The target was a DUF6966 domain-containing protein from Bacteroidota, possibly one domain of a longer chain.

Target sequence: MTELQDKLIEELQNLTDLLDKYDVKNWSLTFSKIQKMIDNGDKRGIDSLKNVRGGMGSFTDLVICQINGHRIMKNEEDYANTELIRLGNLVFNTADKLNREINKNSA

Starting nanobody, numbered sequentially rather than by an antibody scheme: QVQLQESGGGLVQPGGSLRLSCAASGSVSSILVIGWYRQPPGKQREWVATIDDDDDIYYADSVKGRFAISRDNAKNTVYLQMNDLKPEDTAVYYCNAITLGGQSWGQGTQVTVSS

Co-folded model of the target and the binder:
């Protein structure tokens, strides 16, 4: 439990740092708030990660590019989106593992 | 679970001002971040401004110094004061909230800046 929480906190920090680098503020703030919830043991943070992943306008629809109005150079777009996908998958995979551990321990 | 309703859009001359409002209802205590996006004609939505549940405020570079976001917690309403408006500010402005239960969008309000 604590090891998965610490891993998730680190992964959220890495994702938030990427989003901040390209001024994707609404999502960077969201993941920072979720990170604080998880650090404080507030399980609503894990539910929030599940809830932002899918649906129209969800995090998984995000593409960091000049055409979408982000502060990014054209030659950085491939790197940024490769990292976005990688870091996002790390967060969601760890969150899924943590959620399963919590549900296994629940009545 | 949160419903958002924008208002205050309209036609204004360059250099003019408008104030947009976003009234939130429903599970408003679950809002983590709330703010504004805009969709210029023929372009995709772009971020404008955000205020979080700690009242920290952030702006896109294109609007810094001209736009001011604020919140009235008693009315569950977020405002976007837009000053020194330029033709490139012409867009449909959308309120957006990210909550514990996911993401919500308003229906949008048109802002047209034209001489």
């Amino acid at each position: 439990m604590t090891e998965l929480q610490d891993k998730l906190i680190e992964e959220l920090q890495n994702l938030t740092d990427l989003l901040d680098k390209y001024d994707v503020k609404n999502w960077s703030l969201t993941f920072s708030k979720i990170q604080k919830m998880i650090d404080n043991g507030d399980k609503r943070g894990i539910d929030s990660l599940k809830n932002v992943r899918g649906g129209m306008g969800s995090f998984t629809d995000l593409v960091i590019c000049q055409i979408n109005g982000h502060r990014i150079m054209k030659n950085e777009e491939d790197y940024a989106n490769t990292e976005l996908i990688r870091l996002g998958n790390l967060v969601f995979n760890t969150a899924d593992k943590l959620n399963r551990e919590i549900n296994k321990n629940s009545a | 679970q949160v419903q958002l309703q924008e208002s205050g859009g309209g036609l204004v001359q360059p250099g003019g001002s408008l104030r947009l409002s976003c009234a939130a209802s429903g599970s408003v205590s679950s809002i983590l971040v709330i703010g504004w996006y805009r969709q210029p004609p023929g372009k995709q939505r772009e971020w404008v401004a955000t205020i979080d549940d700690d009242d920290d405020i952030y702006y896109a570079d294109s609007v810094k110094g001209r736009f001011a976001i604020s919140r009235d917690n008693a009315k569950n309403t977020v405002y976007l004061q837009m000053n020194d408006l330029k033709p490139e500010d012409t867009a449909v402005y959308y309120c957006n909230a990210i909550t514990l239960g996911g993401q919500s969008w308003g229906q949008g309000t048109q802002v047209t800046v034209s001489s």

Every structure and binding outcome here comes from computation, not experiment.

The first mutant carried N96L in CDR3, and predicted binding dropped sharply. Binder N96 had formed a hydrogen bond to target N26, whereas the mutant could not be placed reliably on the target. Leucine is similar in size to asparagine but has no polar side-chain atoms, so the loss of that bond was the likely cause. The starting design remained the baseline.

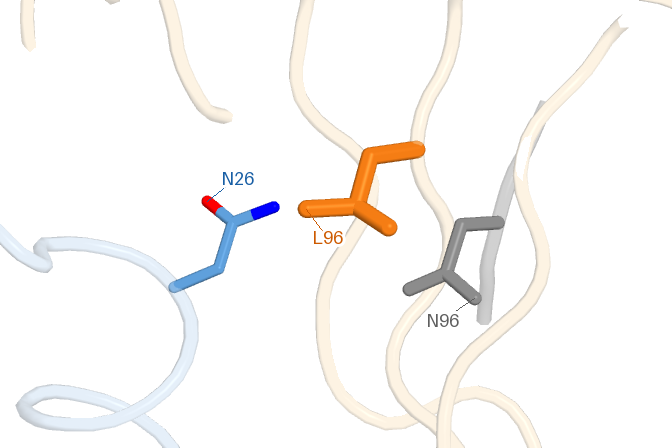
N96L beside target N26, with the old side chain in gray, the new one in orange and the target in blue. Dashes in these pictures mark polar contacts in a single prediction; the text follows the consensus of the predictions, so the two can differ.

N96S with G102D, both in CDR3, seemed to diminish predicted affinity greatly, and no dependable complex emerged. Serine can form hydrogen bonds but may have been too short to reach target N26. Aspartate added bulk and charge where glycine had only grazed target N51. Either mutation could have been responsible.

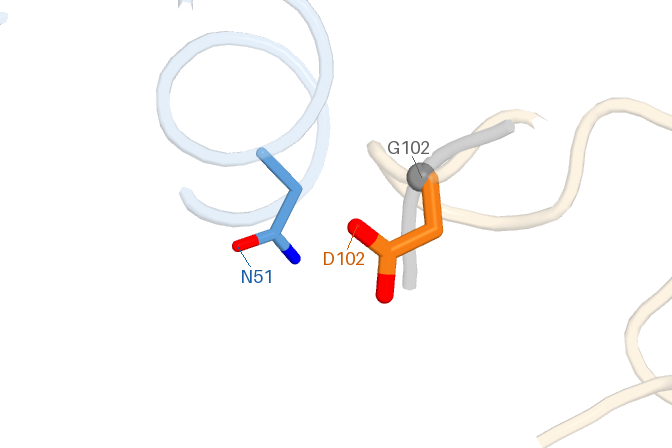
G102D near target N51, overlaid on the baseline pose.

If the binder took on L32V, D52I and Y58D, its modelled engagement with the target was severely impaired. In CDR1, L32 had rested against target M37. In CDR2, D52 had formed a salt bridge with target K33, and Y58 had covered target K25 and L29. The mutant, whose placement was uncertain, had shortened one hydrophobic side chain, removed a complementary charge and traded a ring for a carboxylate all at once.

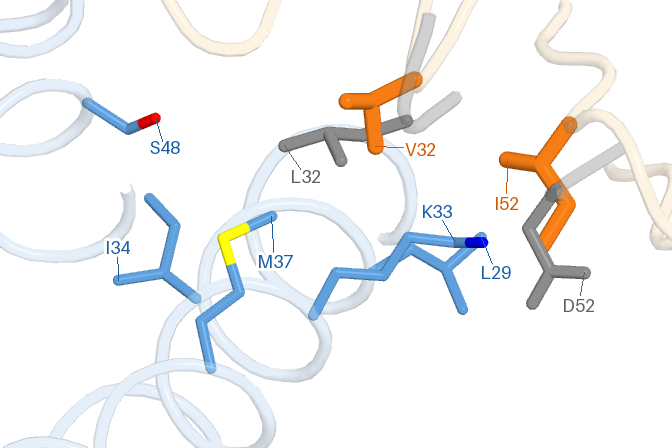
L32V and D52I with target L29, K33, I34, M37 and S48.

With T99I and L100V in CDR3, computed binding went far down. T99 had only brushed target S48, but L100 had lain against target M37 and R44 while its backbone hydrogen-bonded to target N51. No trustworthy pose was found. The shorter valine may have filled the site poorly, although its effect could not be separated from that of isoleucine.

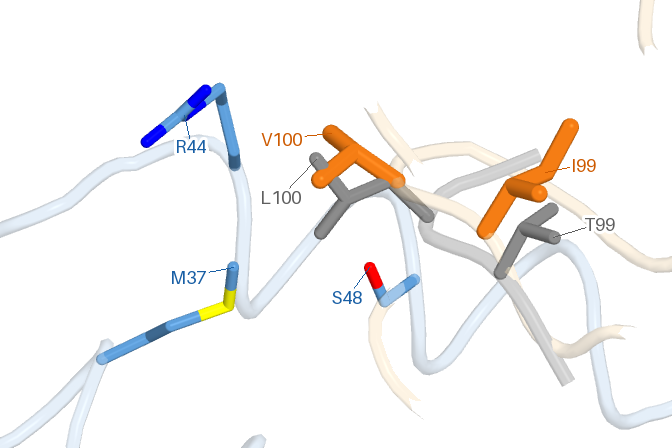
T99I and L100V with target M37, R44 and S48.

Y59F in CDR2 seemed to leave predicted affinity about intact. The tyrosine had made no lasting contact, and phenylalanine merely skimmed target D23, suggesting that the hydroxyl mattered little. Binder T50 and D52 gained packing with target N26 and L29, respectively, without a clear benefit, and the mutation was not kept.

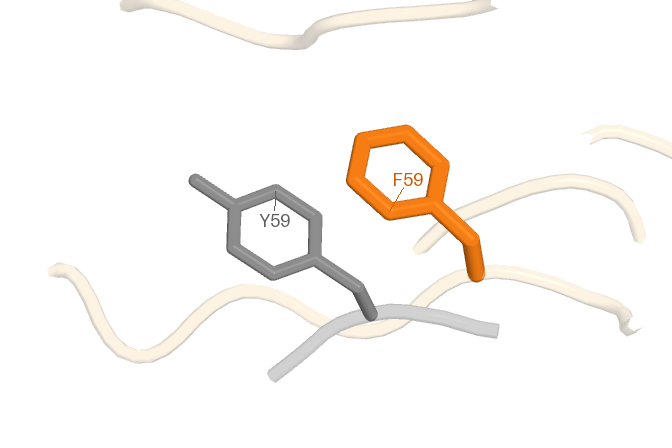
Y59F, with no target residue close enough to be drawn.

When the binder took on L32E and L100K, its expected engagement was badly impaired, and no credible arrangement was modelled. Both leucines had touched target M37, and L100 had also touched target R44. Charged groups are costly to bury against methionine, and lysine may additionally have been repelled by the arginine.

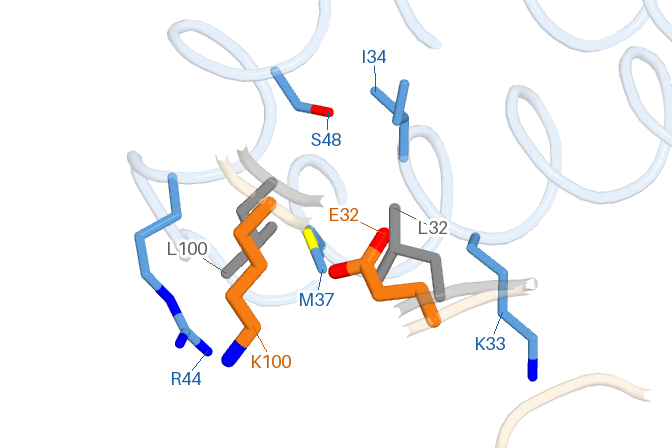
L32E and L100K on the baseline pose, with target K33, I34, M37, R44 and S48.

Predicted binding fell steeply with D53M, I98L and T99D, leaving the pose unresolved. Methionine could not replace the salt bridge from binder D53 to target K33. Leucine altered the branching of I98, which had nestled against target W27 and T30, and aspartate put a charge beside it. The damage could not be assigned to any one mutation.

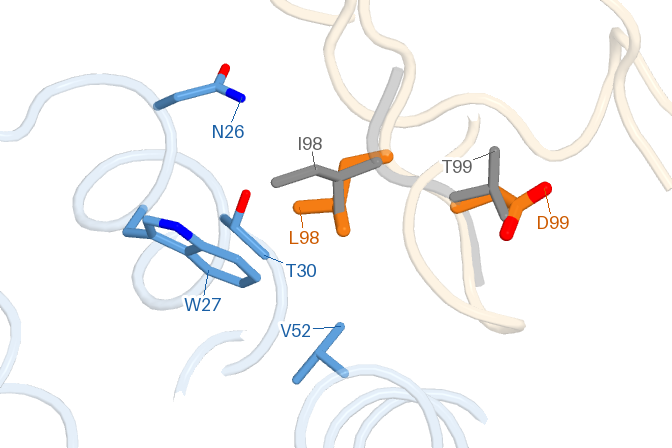
I98L and T99D on the baseline pose, with target N26, W27, T30 and V52.

V28I, D56N and Q103E together seemed to enhance predicted affinity, and this mutant became the baseline. Neither position 28 in CDR1 nor position 56 in CDR2 held a steady contact before or after. In CDR3, Q103 had hydrogen-bonded to the backbone of target G57. E103 bonded to G57 backbone to backbone, and also lay against target W27 and hydrogen-bonded to it. A carboxylate is a good acceptor for the tryptophan ring NH, which made Q103E a plausible contributor, although it was not tested alone.

The pose also shifted. Framework Y37 gained hydrogen bonds to the backbone of target K25 and N26, and binder V33 met N26. Binder D52 and D53 lost their packing with target K33, and L100 left target M37.

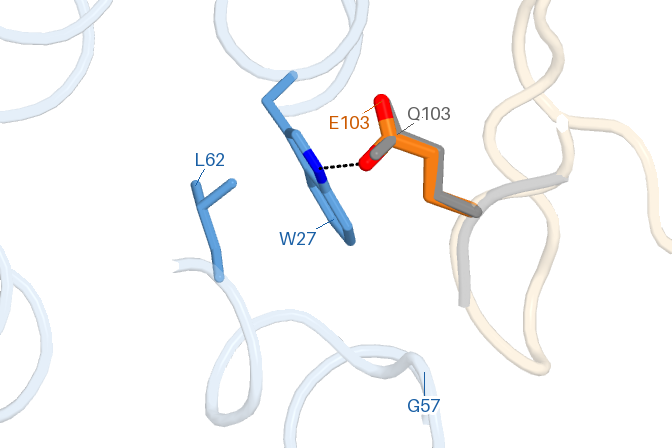
Q103E with target W27, G57 and L62, the earlier binder overlaid on the new pose.

If this baseline took on D54L, N96Y and L100F, its modelled engagement was greatly impaired, with no reliable pose. Leucine removed the salt bridge from binder D54 to target K33, and phenylalanine enlarged the residue lying against target N51. Tyrosine put a large ring where N96 had bonded to target N26 through both backbone and side chain. The earlier N96L result made position 96 a suspect, without clearing the others.

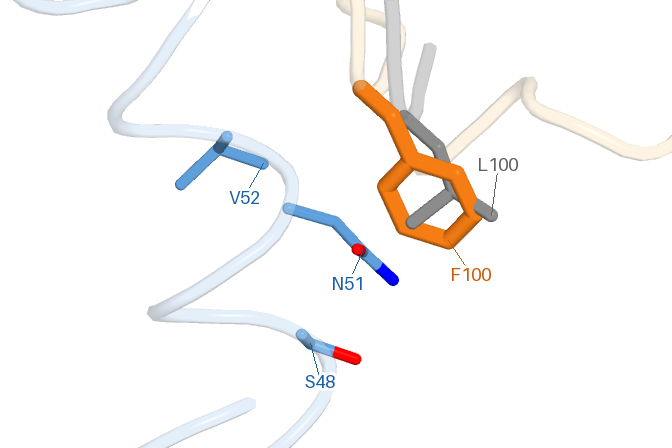
L100F on the baseline pose, with target S48, N51 and V52.

With A97F in CDR3, computed binding went down. Neither residue made sustained contact with the target, so the ring probably acted indirectly, and the pose did move. Binder Y37 exchanged its bonds to the backbone of target K25 and N26 for a different bond to N26, and framework Q44 lost target R71. New packing of binder V33 with target T30, and binder D52 with target K33, evidently did not compensate.

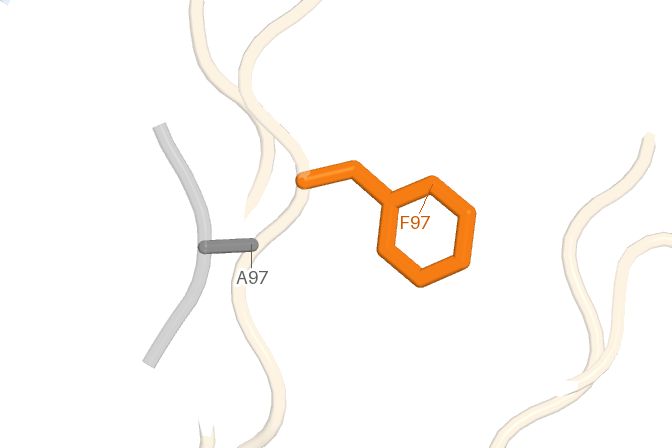
A97F, with no target residue within drawing range.

D54E in CDR2 seemed to diminish predicted affinity greatly. The longer glutamate kept the salt bridge to target K33 and added one to target K36, but the binder shifted. Binder Q44 reached target I67 and L100 reached target S48, while Y37 again lost its bonds to the target backbone and Q44 left target R71. An extra salt bridge was apparently a poor exchange for those framework contacts.

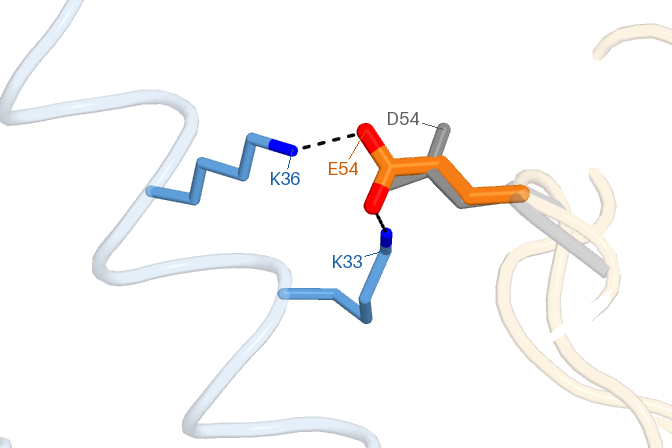
D54E with target K33 and K36, the earlier binder overlaid on the new pose.

When the binder took on V33I, T50N and Y58F, its expected engagement was heavily impaired, and its position became uncertain. Binder V33 had touched target N26, T50 had hydrogen-bonded to N26 and touched target L29, and Y58 had also rested against L29. Each mutation was chemically modest, but all fell around the same stretch of target helix, which may have left little room for changes of shape.

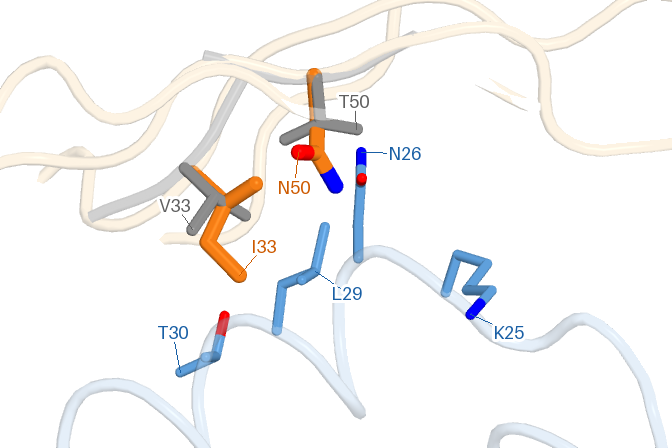
V33I and T50N on the baseline pose, with target K25, N26, L29 and T30.

Predicted binding went far down with D53N, D54T and N96K, and no convincing complex formed in the model. The CDR2 mutations neutralized aspartates that had paired with target K33, while a long, charged lysine replaced the asparagine bonded to target N26. Two polar anchors were thus altered together, and either change might have sufficed.

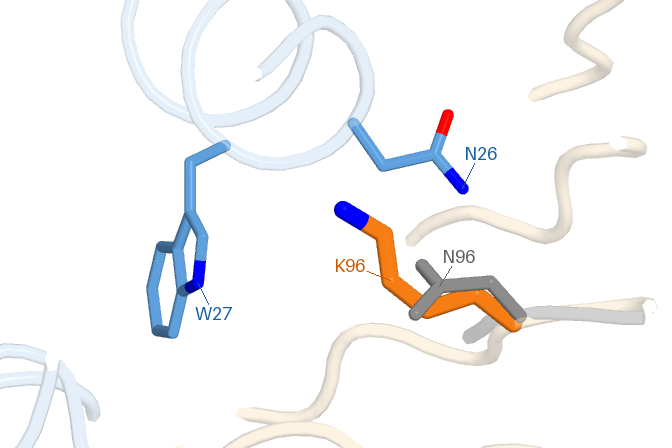
N96K on the baseline pose, with target N26 and W27.

D53G alone seemed to diminish predicted affinity. The aspartate had formed a salt bridge with target K33, whereas glycine made no persistent contact. Since no other contacts were gained or lost, the bridge probably contributed in its own right, although glycine may also have loosened CDR2.

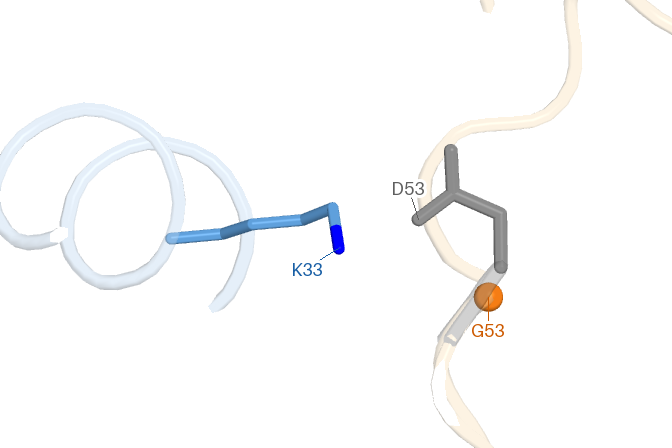
D53G beside target K33.

If the binder took on E103D, its modelled engagement was severely impaired, and it could no longer be docked with confidence. E103 had lain against target W27, hydrogen-bonded to it and bonded to the backbone of target G57. Aspartate has the same charge but is one methylene shorter, so reach appeared to matter as well as charge.

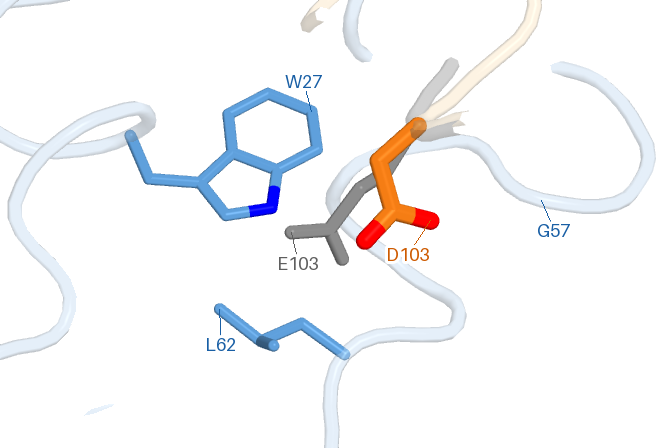
E103D on the baseline pose, with target W27, G57 and L62.

With G35F in CDR1, computed binding dropped sharply, and no dependable pose remained. Glycine had made only glancing contact with target N26. Its lack of a side chain probably left the space that N26 needed to reach its partners on the binder, space that a phenyl ring would crowd.

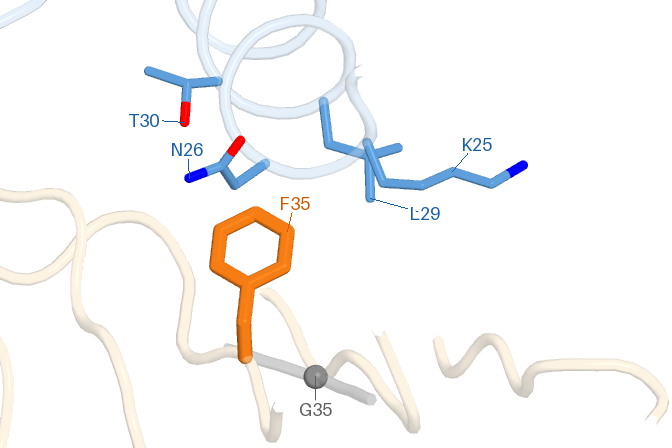
G35F on the baseline pose, with target K25, N26, L29 and T30.

L32I in CDR1 seemed to enhance predicted affinity and was carried into the baseline. In the shifted pose, leucine had only grazed target T30 and V52. Isoleucine settled against target T30 and K33, and binder D52 regained its packing with K33. Because the two residues are isomers, the gain probably came from shape, with branching nearer the backbone suiting the threonine methyl and the aliphatic stem of lysine.

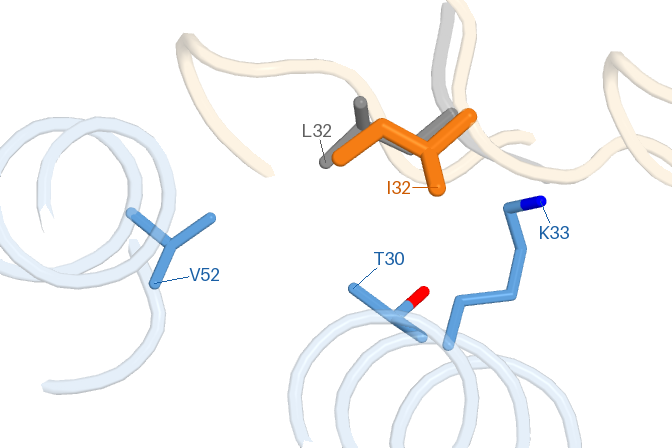
L32I with target T30, K33 and V52.

When the binder took on D54E, L100M and G102D, its expected engagement was impaired. E54 preserved the salt bridge to target K33, and M100 added target S48 to the contact leucine had made with target N51. D102 skimmed target W27, G57 and S58, as glycine had, along with M56. These contacts did not explain the decline, although D54E had already been unfavorable alone.

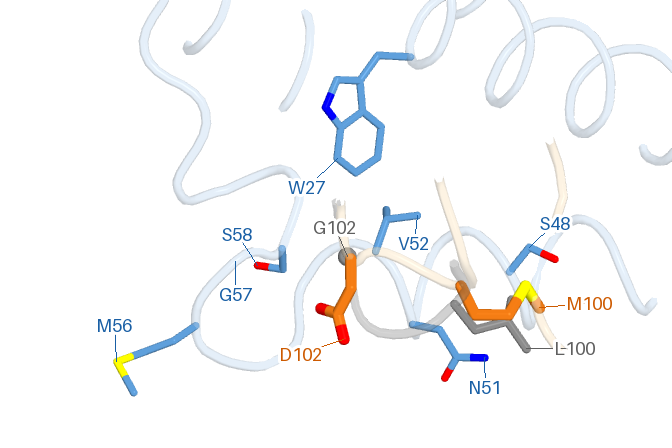
L100M and G102D with target W27, S48, N51, V52, M56, G57 and S58.

Predicted binding went up with T99F and L100F, and both were kept. T99 had brushed target V52, whereas F99 had no steady contact. F100 lay against target N51 as leucine had, and binder G101 gained a backbone-to-backbone hydrogen bond with N51, although binder D52 lost its packing with target K33. The rings may have settled CDR3 into a better conformation, but neither could be credited alone. The result also suggested that L100F had not been the main fault in its earlier combination with D54L and N96Y.

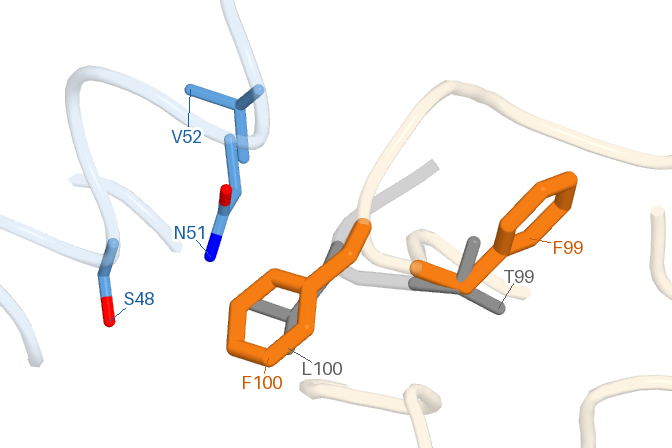
T99F and L100F with target S48, N51 and V52.

This mutant was the best design overall. It carried V28I, L32I, D56N, T99F, L100F and Q103E, had a confidently modelled interface and was predicted to bind far better than the starting nanobody.

Final sequence: QVQLQESGGGLVQPGGSLRLSCAASGSISSIIVIGWYRQPPGKQREWVATIDDDDNIYYADSVKGRFAISRDNAKNTVYLQMNDLKPEDTAVYYCNAIFFGGESWGQGTQVTVSS

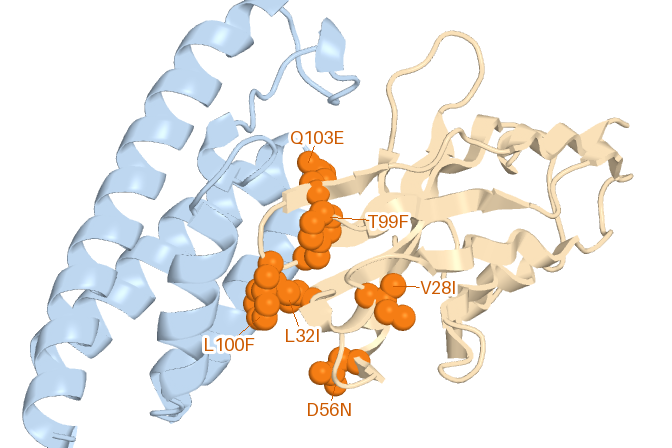
The whole final complex, with the target in pale blue, the binder in pale orange and the mutated side chains as orange spheres.

Taken together, the predictions favored a binder fitted closely around the target helix running from K25 to K33. Target N26 was central, with hydrogen bonds from binder N96, T50 and Y37, and with G35 apparently leaving it room. Hydrophobic side chains covered the neighboring surface: binder I32 met target T30 and K33, I98 met W27 and T30, V33 and Y58 met L29, and W47 met K25. Target K33 was best served by aspartates at binder positions 53 and 54, and target W27 by a glutamate at 103, whose backbone also bonded to target G57.

At the edges, the favored design had phenylalanines at 99 and 100, with F100 and the G101 backbone engaging target N51. Framework Q44, R45 and E46 held the target segment from N68 to I72, including a salt bridge from E46 to target R71, although these positions were never varied.

The predictions argued against replacing binder N96, adding bulk at 35 or 97, removing the acid at 53, lengthening it at 54 or shortening it at 103. Even charge-preserving mutations were costly, and added contacts brought no predicted benefit when they came at the expense of the bonds between binder Y37 and the target backbone.